Ranking antibody Fv mutants against ribosomal protein uL24

The target was large ribosomal subunit protein uL24.

Target sequence: MAAKIRRDDEVIVLTGKDKGKRGKVKNVLSSGKVIVEGINLVKKHQKPVPALNQPGGIVEKEAAIQVSNVAIFNAATGKADRVGFRFEDGKKVRFFKSNSETIK

Starting Fv, numbered sequentially along each chain: VH: EVQLVESGGGLVQPGGSLKLSCAASGFTFSTRSMNWVRQAPGKGLEWVARIDPWIYDYDTYYADSVKDRFTISRDDSKNTAYLQMNNLKTEDTAVYYCARESLENDYALDYWGQGTLVTVSS VL: QTVVTQEPSLTVSPGGTVTLTCGSSTGAVTNGNDPNWVQQKPGQAPRGLIGSTSNRLSGTPARFSGSLLGGKAALTLSGVQPEDEAEYYCLLLYSELLVFGGGTKLTVL

Structure prediction before any mutation:
């Protein structure tokens, strides 16, 4: 099963509290979830780490969301897009379906 | 539990109109492309129309056989898709199914309703 | 216009292996046509089996596999069960429009 969404992709959130927000994918998890920069922020209690000069307290961190809740963003068209697959030089690559451009 | 329930079918004369509804539950409707597919008695499946979700601008697409006569629409607040059928012809007689597009597999129709019968006859 | 062609009927013994094919009048079928497969048992609504050429949809038994074979989409059933007796449709994408094949009636005897 080829992955449609990879690290560093720009994506748009499809539903939930962050619906319509864009962000860069930080991580793709084996659980079928992604961590997206600035998306699904939750508050975590962070313990002090004096050896690293970290005072602790409440910080915001991105929690994972289902990969099915994001769509890839095509910067060239300014819109969400669908992902296709094709072979270039024997290697399977992704492309944007709206304009056939390869997704790096 | 995913459910799709079609309604609005019935008997209509040629040239008449009907509006079908597809009530959805058990999933997030607003993220799914929705499709109508029909099956004439004793015949195979024929794709009729698709409406994309909000993220793809609610774009609509139609088979040539129904273009300009049928209009697909949706109301995400009611979790319902619709098919407005105008200028009906006898060849439009069929069971009309609504079907949901998979999120992971573009254009794949993963869940279907039980269908509603439309009969176009004099 | 665009025609999607399937074998009208096929017969297989329980436990056997059968491959259904799906050809396009426009040329070789590729992943760009997003081949997908639908099962319809007698008197029932259809259900999705395979998407994206080879990906099993939710609830599809492992004995069903999809592929591209000789310029066609292919659905292979390995270890066929009596409950697999059904009509199987392929569905192909052409420029945002979808076209069903004529369907293959699979008889298990």

All structures and binding outcomes here were predicted from modeled interfaces, not measured.

The first mutant had leucine in place of VH Ile55, which packed against target Ile12, Leu14 and Ala80, and aspartate in place of VL Asn55, which lay against target Met1. It ranked far worse than the start, which remained the working design. No reliable binding pose emerged, and the two mutations' effects could not be separated.

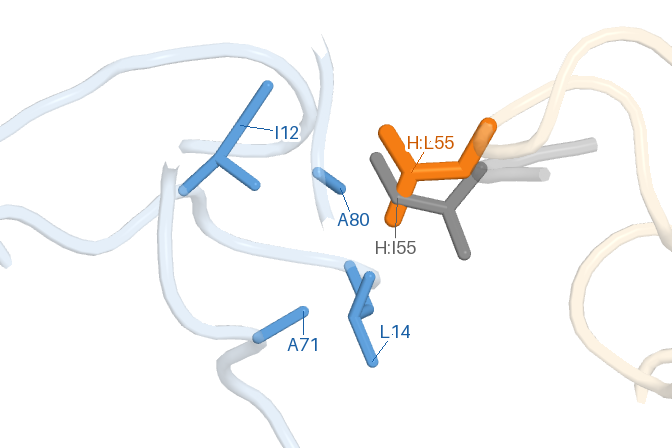
Leucine (orange) in place of VH Ile55 (gray), with target Ile12, Leu14, Ala71 and Ala80 (blue). Dashes in these pictures mark polar contacts in a single prediction; a bond that most other predictions lack is treated as absent in the text.

Next came glutamate in place of VH Tyr56, whose ring rested on target Ala80, Asp81 and Arg82. This mutation was expected to hurt greatly and was dropped. The complex could not be modeled with confidence; possibly the new negative charge was repelled by target Asp81.

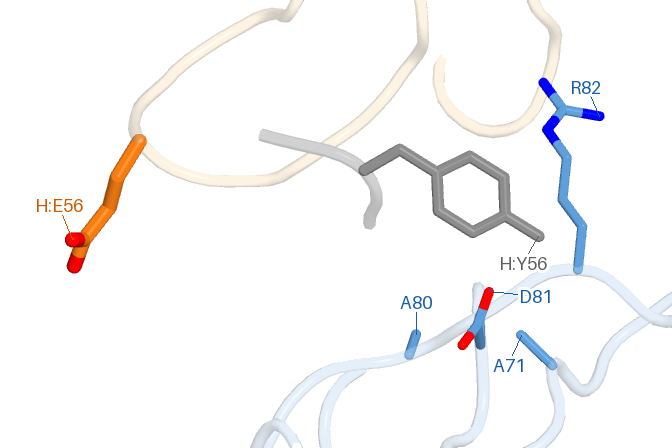
Glutamate in place of VH Tyr56, overlaid on the earlier pose, with target Ala80, Asp81 and Arg82.

Leucine was then tried in place of VL Asn55, the neighbor of target Met1. The ranking hardly moved, so the working design stood. Leucine also packed against the methionine, suggesting that a more hydrophobic contact there added little.

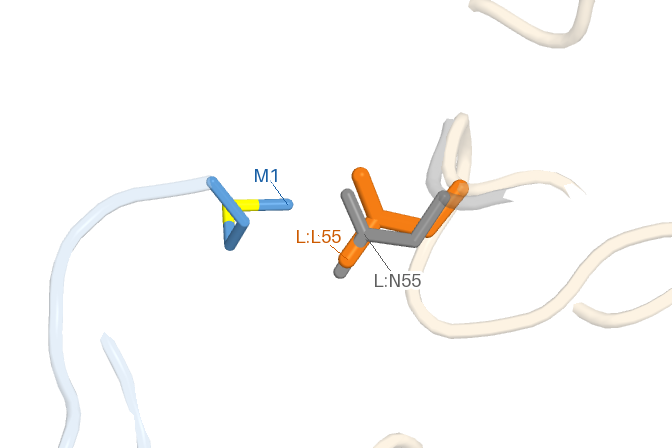
Leucine in place of VL Asn55, with target Met1.

Another mutant put aspartate in place of VH Ser33, which hydrogen-bonded to target Arg82. It ranked worse and was set aside. Aspartate formed a salt bridge with that arginine, but VH Asp106 lost its own bridge to it and VH Tyr107 stopped packing against it. The added charge pair apparently cost more than it supplied.

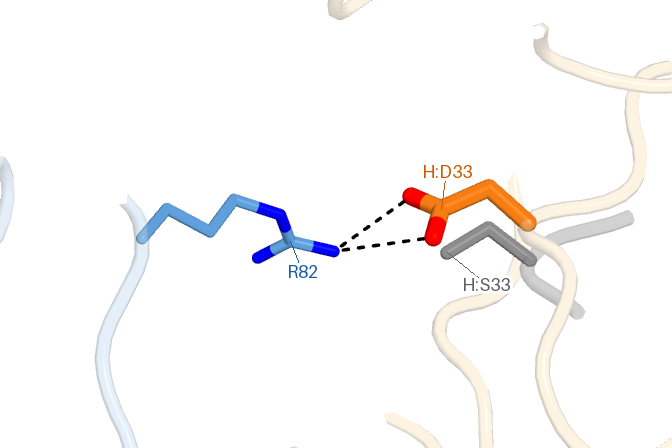
Aspartate in place of VH Ser33, with target Arg82.

Two mutations followed together: glutamate in place of VL Gly32, which had no steady target contact, and aspartate in place of VL Asn55, which touched target Met1. The pair was expected to help and became the working design. VL Glu32 packed against target Phe95, while VL Asp55 made no lasting contact. The new packing was a plausible but unisolated cause. Since VL Asp55 was tolerated here, suspicion for the first mutant's decline shifted toward VH Leu55.

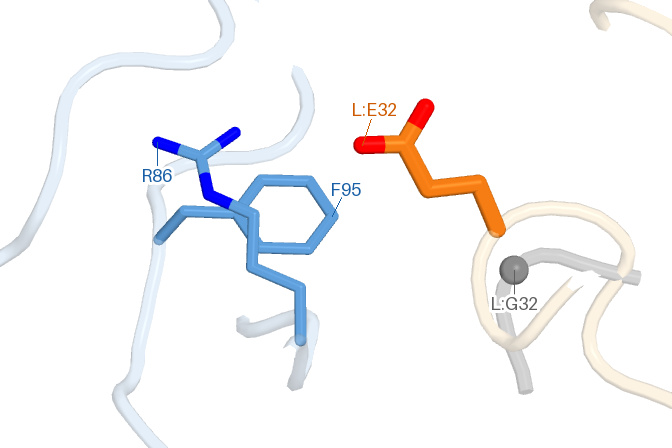
Glutamate in place of VL Gly32, with target Arg86 and Phe95.

On this background, glutamine went in place of both VL Asn31, which grazed target Phe85 and Phe87, and VL Asp34, which formed a salt bridge with target Lys97. The mutant ranked about the same and was not kept. VL Gln31 brushed target Phe85 and Lys92, and VL Gln34 had no steady partner. Target Lys97 also lost contacts with VH Asp106 and Tyr107, and target Lys4 its hydrogen bond with VH Glu104. The contacts did not explain why these losses cost so little.

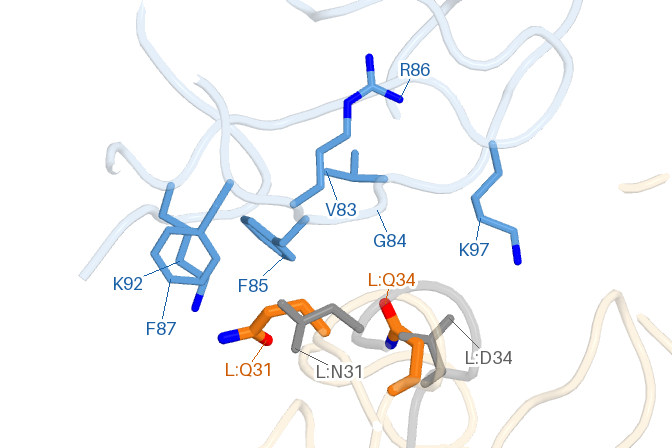
Glutamines in place of VL Asn31 and Asp34, with target Phe85, Phe87, Lys92 and Lys97.

Tyrosine was next put in place of both VH Trp54 and VH Asp106. The tryptophan packed against target Leu14 and Lys19 and hydrogen-bonded to the Leu14 backbone; the aspartate formed salt bridges with target Lys4, Arg82 and Lys97. This mutant ranked far worse and was discarded. It gave no dependable pose, and either loss, or crowding by the new ring at VH position 106, might have been responsible.

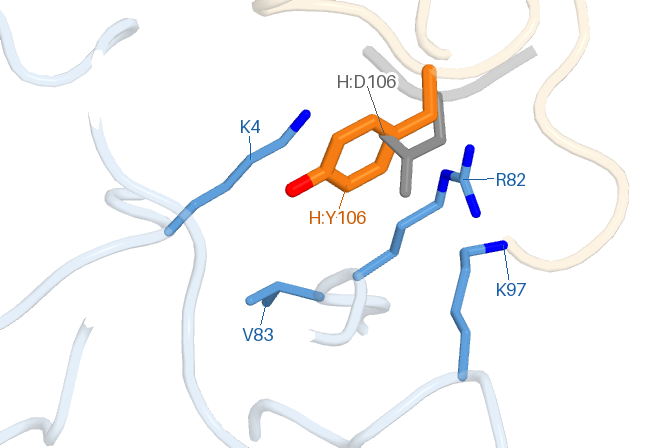
Tyrosine in place of VH Asp106, with target Lys4, Arg82, Val83 and Lys97.

Arginine was tested in place of VH Tyr56, which lay across target Ala80, Asp81 and Arg82 and now hydrogen-bonded to the Asp81 backbone. Little change was expected, and tyrosine stayed. The new arginine packed against target Arg82 despite their like charges, while VH Tyr107 gained a hydrogen bond to Arg82 and lost its packing against target Lys97. The ring thus seemed replaceable, pointing to charge as glutamate's earlier problem.

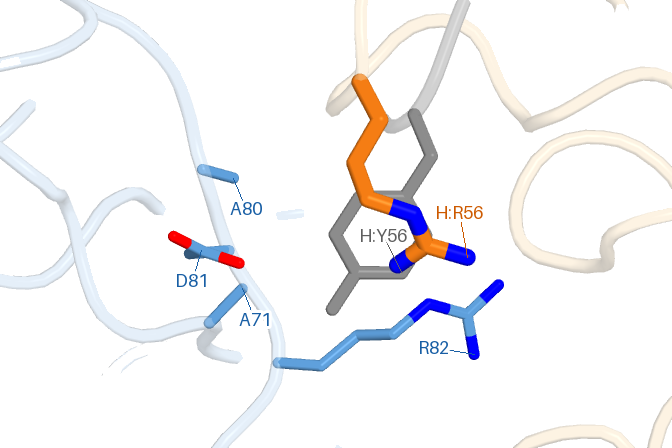
Arginine in place of VH Tyr56, with target Ala80, Asp81 and Arg82.

The following mutant carried asparagine in place of VH Glu104, whose backbone hydrogen-bonded to target Lys4. It ranked roughly level with the working design, which was retained. Asparagine packed against target Met1 instead, perhaps trading one modest contact for another.

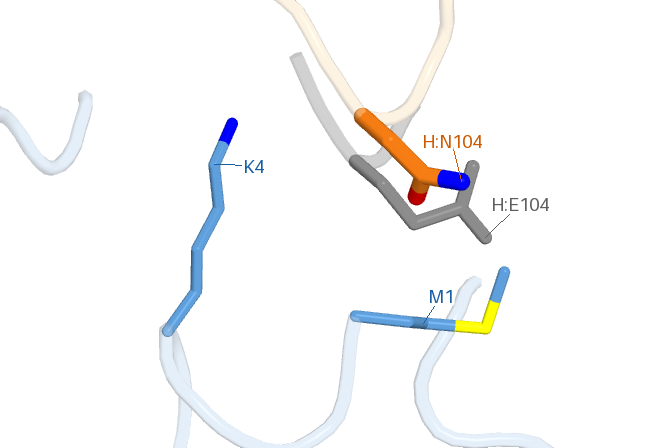
Asparagine in place of VH Glu104, with target Met1 and Lys4.

Tyrosine in place of VH Trp54 was then tried alone, altering the residue that touched target Leu14 and Lys19. It was expected to hurt severely and was rejected. Tyrosine still reached Lys19 but lost both the packing and the backbone hydrogen bond with Leu14. Its smaller ring probably could not match the indole's surface or the placement of its NH donor. This mutation could by itself have accounted for the double tyrosine mutant's decline.

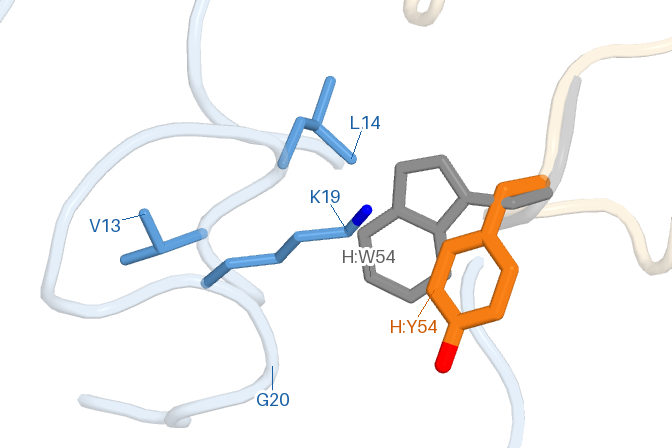
Tyrosine in place of VH Trp54, with target Val13, Leu14, Lys19 and Gly20.

Glycine in place of VH Asp57, a salt-bridge partner of target Lys79, was combined with aspartate in place of VL Glu32, which rested on target Phe95. The combination ranked far worse and was not adopted. VH Gly57 only skimmed Lys79, which paired with VH Asp59 instead, and VL Asp32 scarcely reached target Phe85 and Phe95. VH Trp54 and Tyr56 lost their hydrogen bonds to the target backbone, and VH Leu103 came away from target Ser68. A looser VH loop, a shorter VL side chain, or both may have contributed.

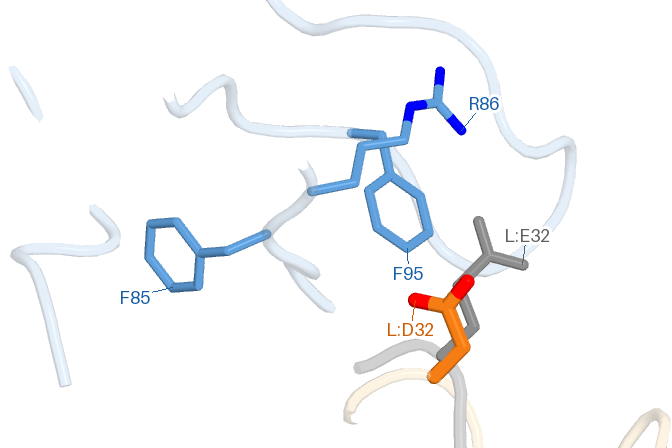
Aspartate in place of VL Glu32, with target Phe85, Arg86 and Phe95.

Arginine then went in place of VH Glu101, which formed a salt bridge with target Arg82. Expected to hurt greatly, the mutation was left behind. No trustworthy pose was found, but the charge reversal likely turned attraction into repulsion.

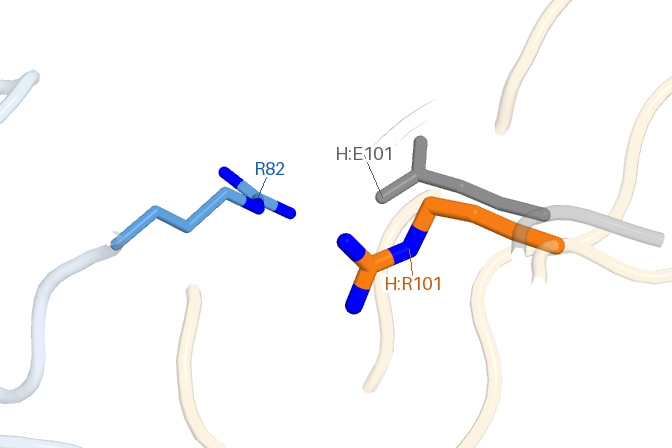
Arginine in place of VH Glu101, with target Arg82.

The next mutant had glycine in place of VL Asn31, which lightly touched target Phe85 and Phe87. It ranked better and became the working design. Glycine only grazed target Phe85, Arg86 and Phe95, but VL Ser52 now packed against Phe85, the VL Glu32 backbone hydrogen-bonded to target Lys97, and VH Asp106 bonded to the target Val83 backbone. Meanwhile, VH Glu104 lost its bond to target Lys4, and VH Asp106 its bridge to Lys97. Glycine's small size and backbone freedom may have let the surrounding loops settle more favorably.

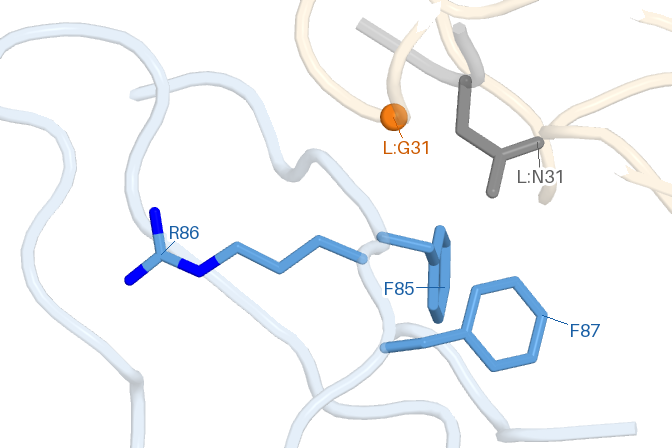
Glycine in place of VL Asn31, with target Phe85, Arg86 and Phe87.

Glutamate was then put in place of both VH Tyr56, still against target Ala80, Asp81 and Arg82, and VH Asp57, by now only brushing target Lys79. The mutant ranked far worse and was dropped. Its pose was uncertain, but the result echoed the earlier glutamate at VH position 56, leaving the second mutation's share unknown.

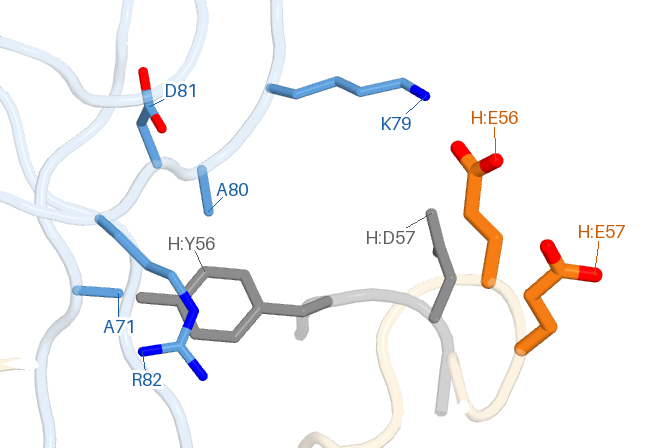
Glutamates in place of VH Tyr56 and Asp57, overlaid on the earlier pose, with target Lys79, Ala80, Asp81 and Arg82.

Tyrosine was tried in place of VH Asp52, another salt-bridge partner of target Arg82. This was expected to hurt badly, so aspartate remained. No convincing complex resulted; a bulky neutral ring presumably removed the charge pairing and crowded the arginine.

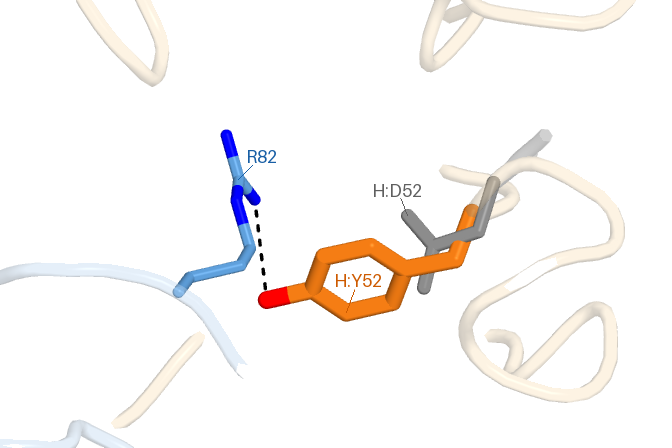
Tyrosine in place of VH Asp52, with target Arg82.

Alanine went in place of VH Asp110, a CDR-H3 residue without steady target contact. The mutation was expected to help and was carried forward. Alanine did not engage the target either, but VH Thr31 gained packing against target Thr15, and VH Arg32 hydrogen-bonded to the target Ser68 backbone while approaching the like-charged target Lys4. The effect was probably indirect, perhaps because removing the acid freed VH Arg32 to turn toward the target.

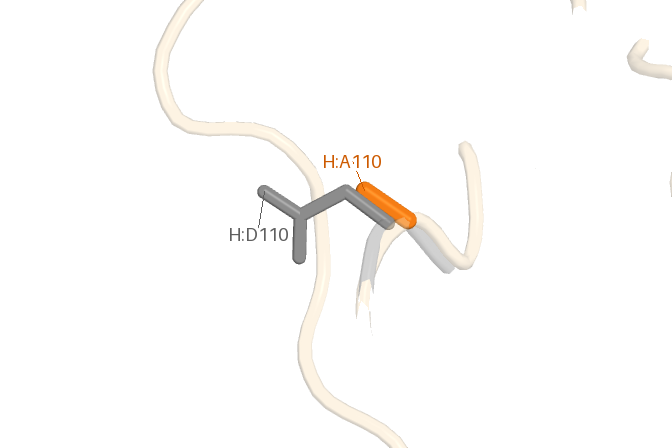
Alanine in place of VH Asp110, with no target residue close enough to be drawn.

That mutant was the best overall and ranked far better than the start. It carried alanine in place of VH Asp110, glycine in place of VL Asn31, glutamate in place of VL Gly32 and aspartate in place of VL Asn55.

Final Fv: VH: EVQLVESGGGLVQPGGSLKLSCAASGFTFSTRSMNWVRQAPGKGLEWVARIDPWIYDYDTYYADSVKDRFTISRDDSKNTAYLQMNNLKTEDTAVYYCARESLENDYALAYWGQGTLVTVSS VL: QTVVTQEPSLTVSPGGTVTLTCGSSTGAVTGENDPNWVQQKPGQAPRGLIGSTSDRLSGTPARFSGSLLGGKAALTLSGVQPEDEAEYYCLLLYSELLVFGGGTKLTVL

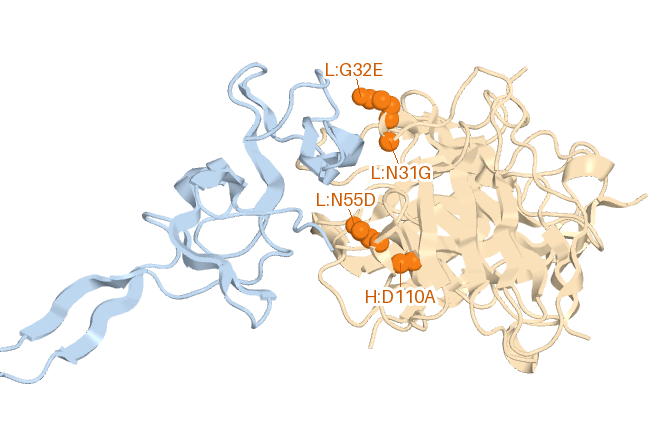
The final complex, with the target pale blue, the binder pale orange and side chains differing from the start as orange spheres.

The predictions favored a binder that surrounded target Arg82 with acids at VH positions 52, 101 and 106 and hydrogen-bonding partners at VH Ser33 and Tyr107. They favored tryptophan at VH position 54 against target Leu14 and Lys19 and, less certainly, isoleucine beside it. VH position 56 accepted tyrosine or arginine, both long enough to lie against target Arg82.

In VL, the favored combination was glycine at position 31 with acids at 32 and 55. In the final model, VL Glu32 packed against target Phe95 and paired with target Arg86, while VL Asp55 paired with target Lys92. Away from the contact surface, alanine was preferred to aspartate at VH position 110. The changes to avoid were extra acids at VH positions 33 and 56, a smaller ring at VH position 54, and bulky or positive replacements for the acids around target Arg82.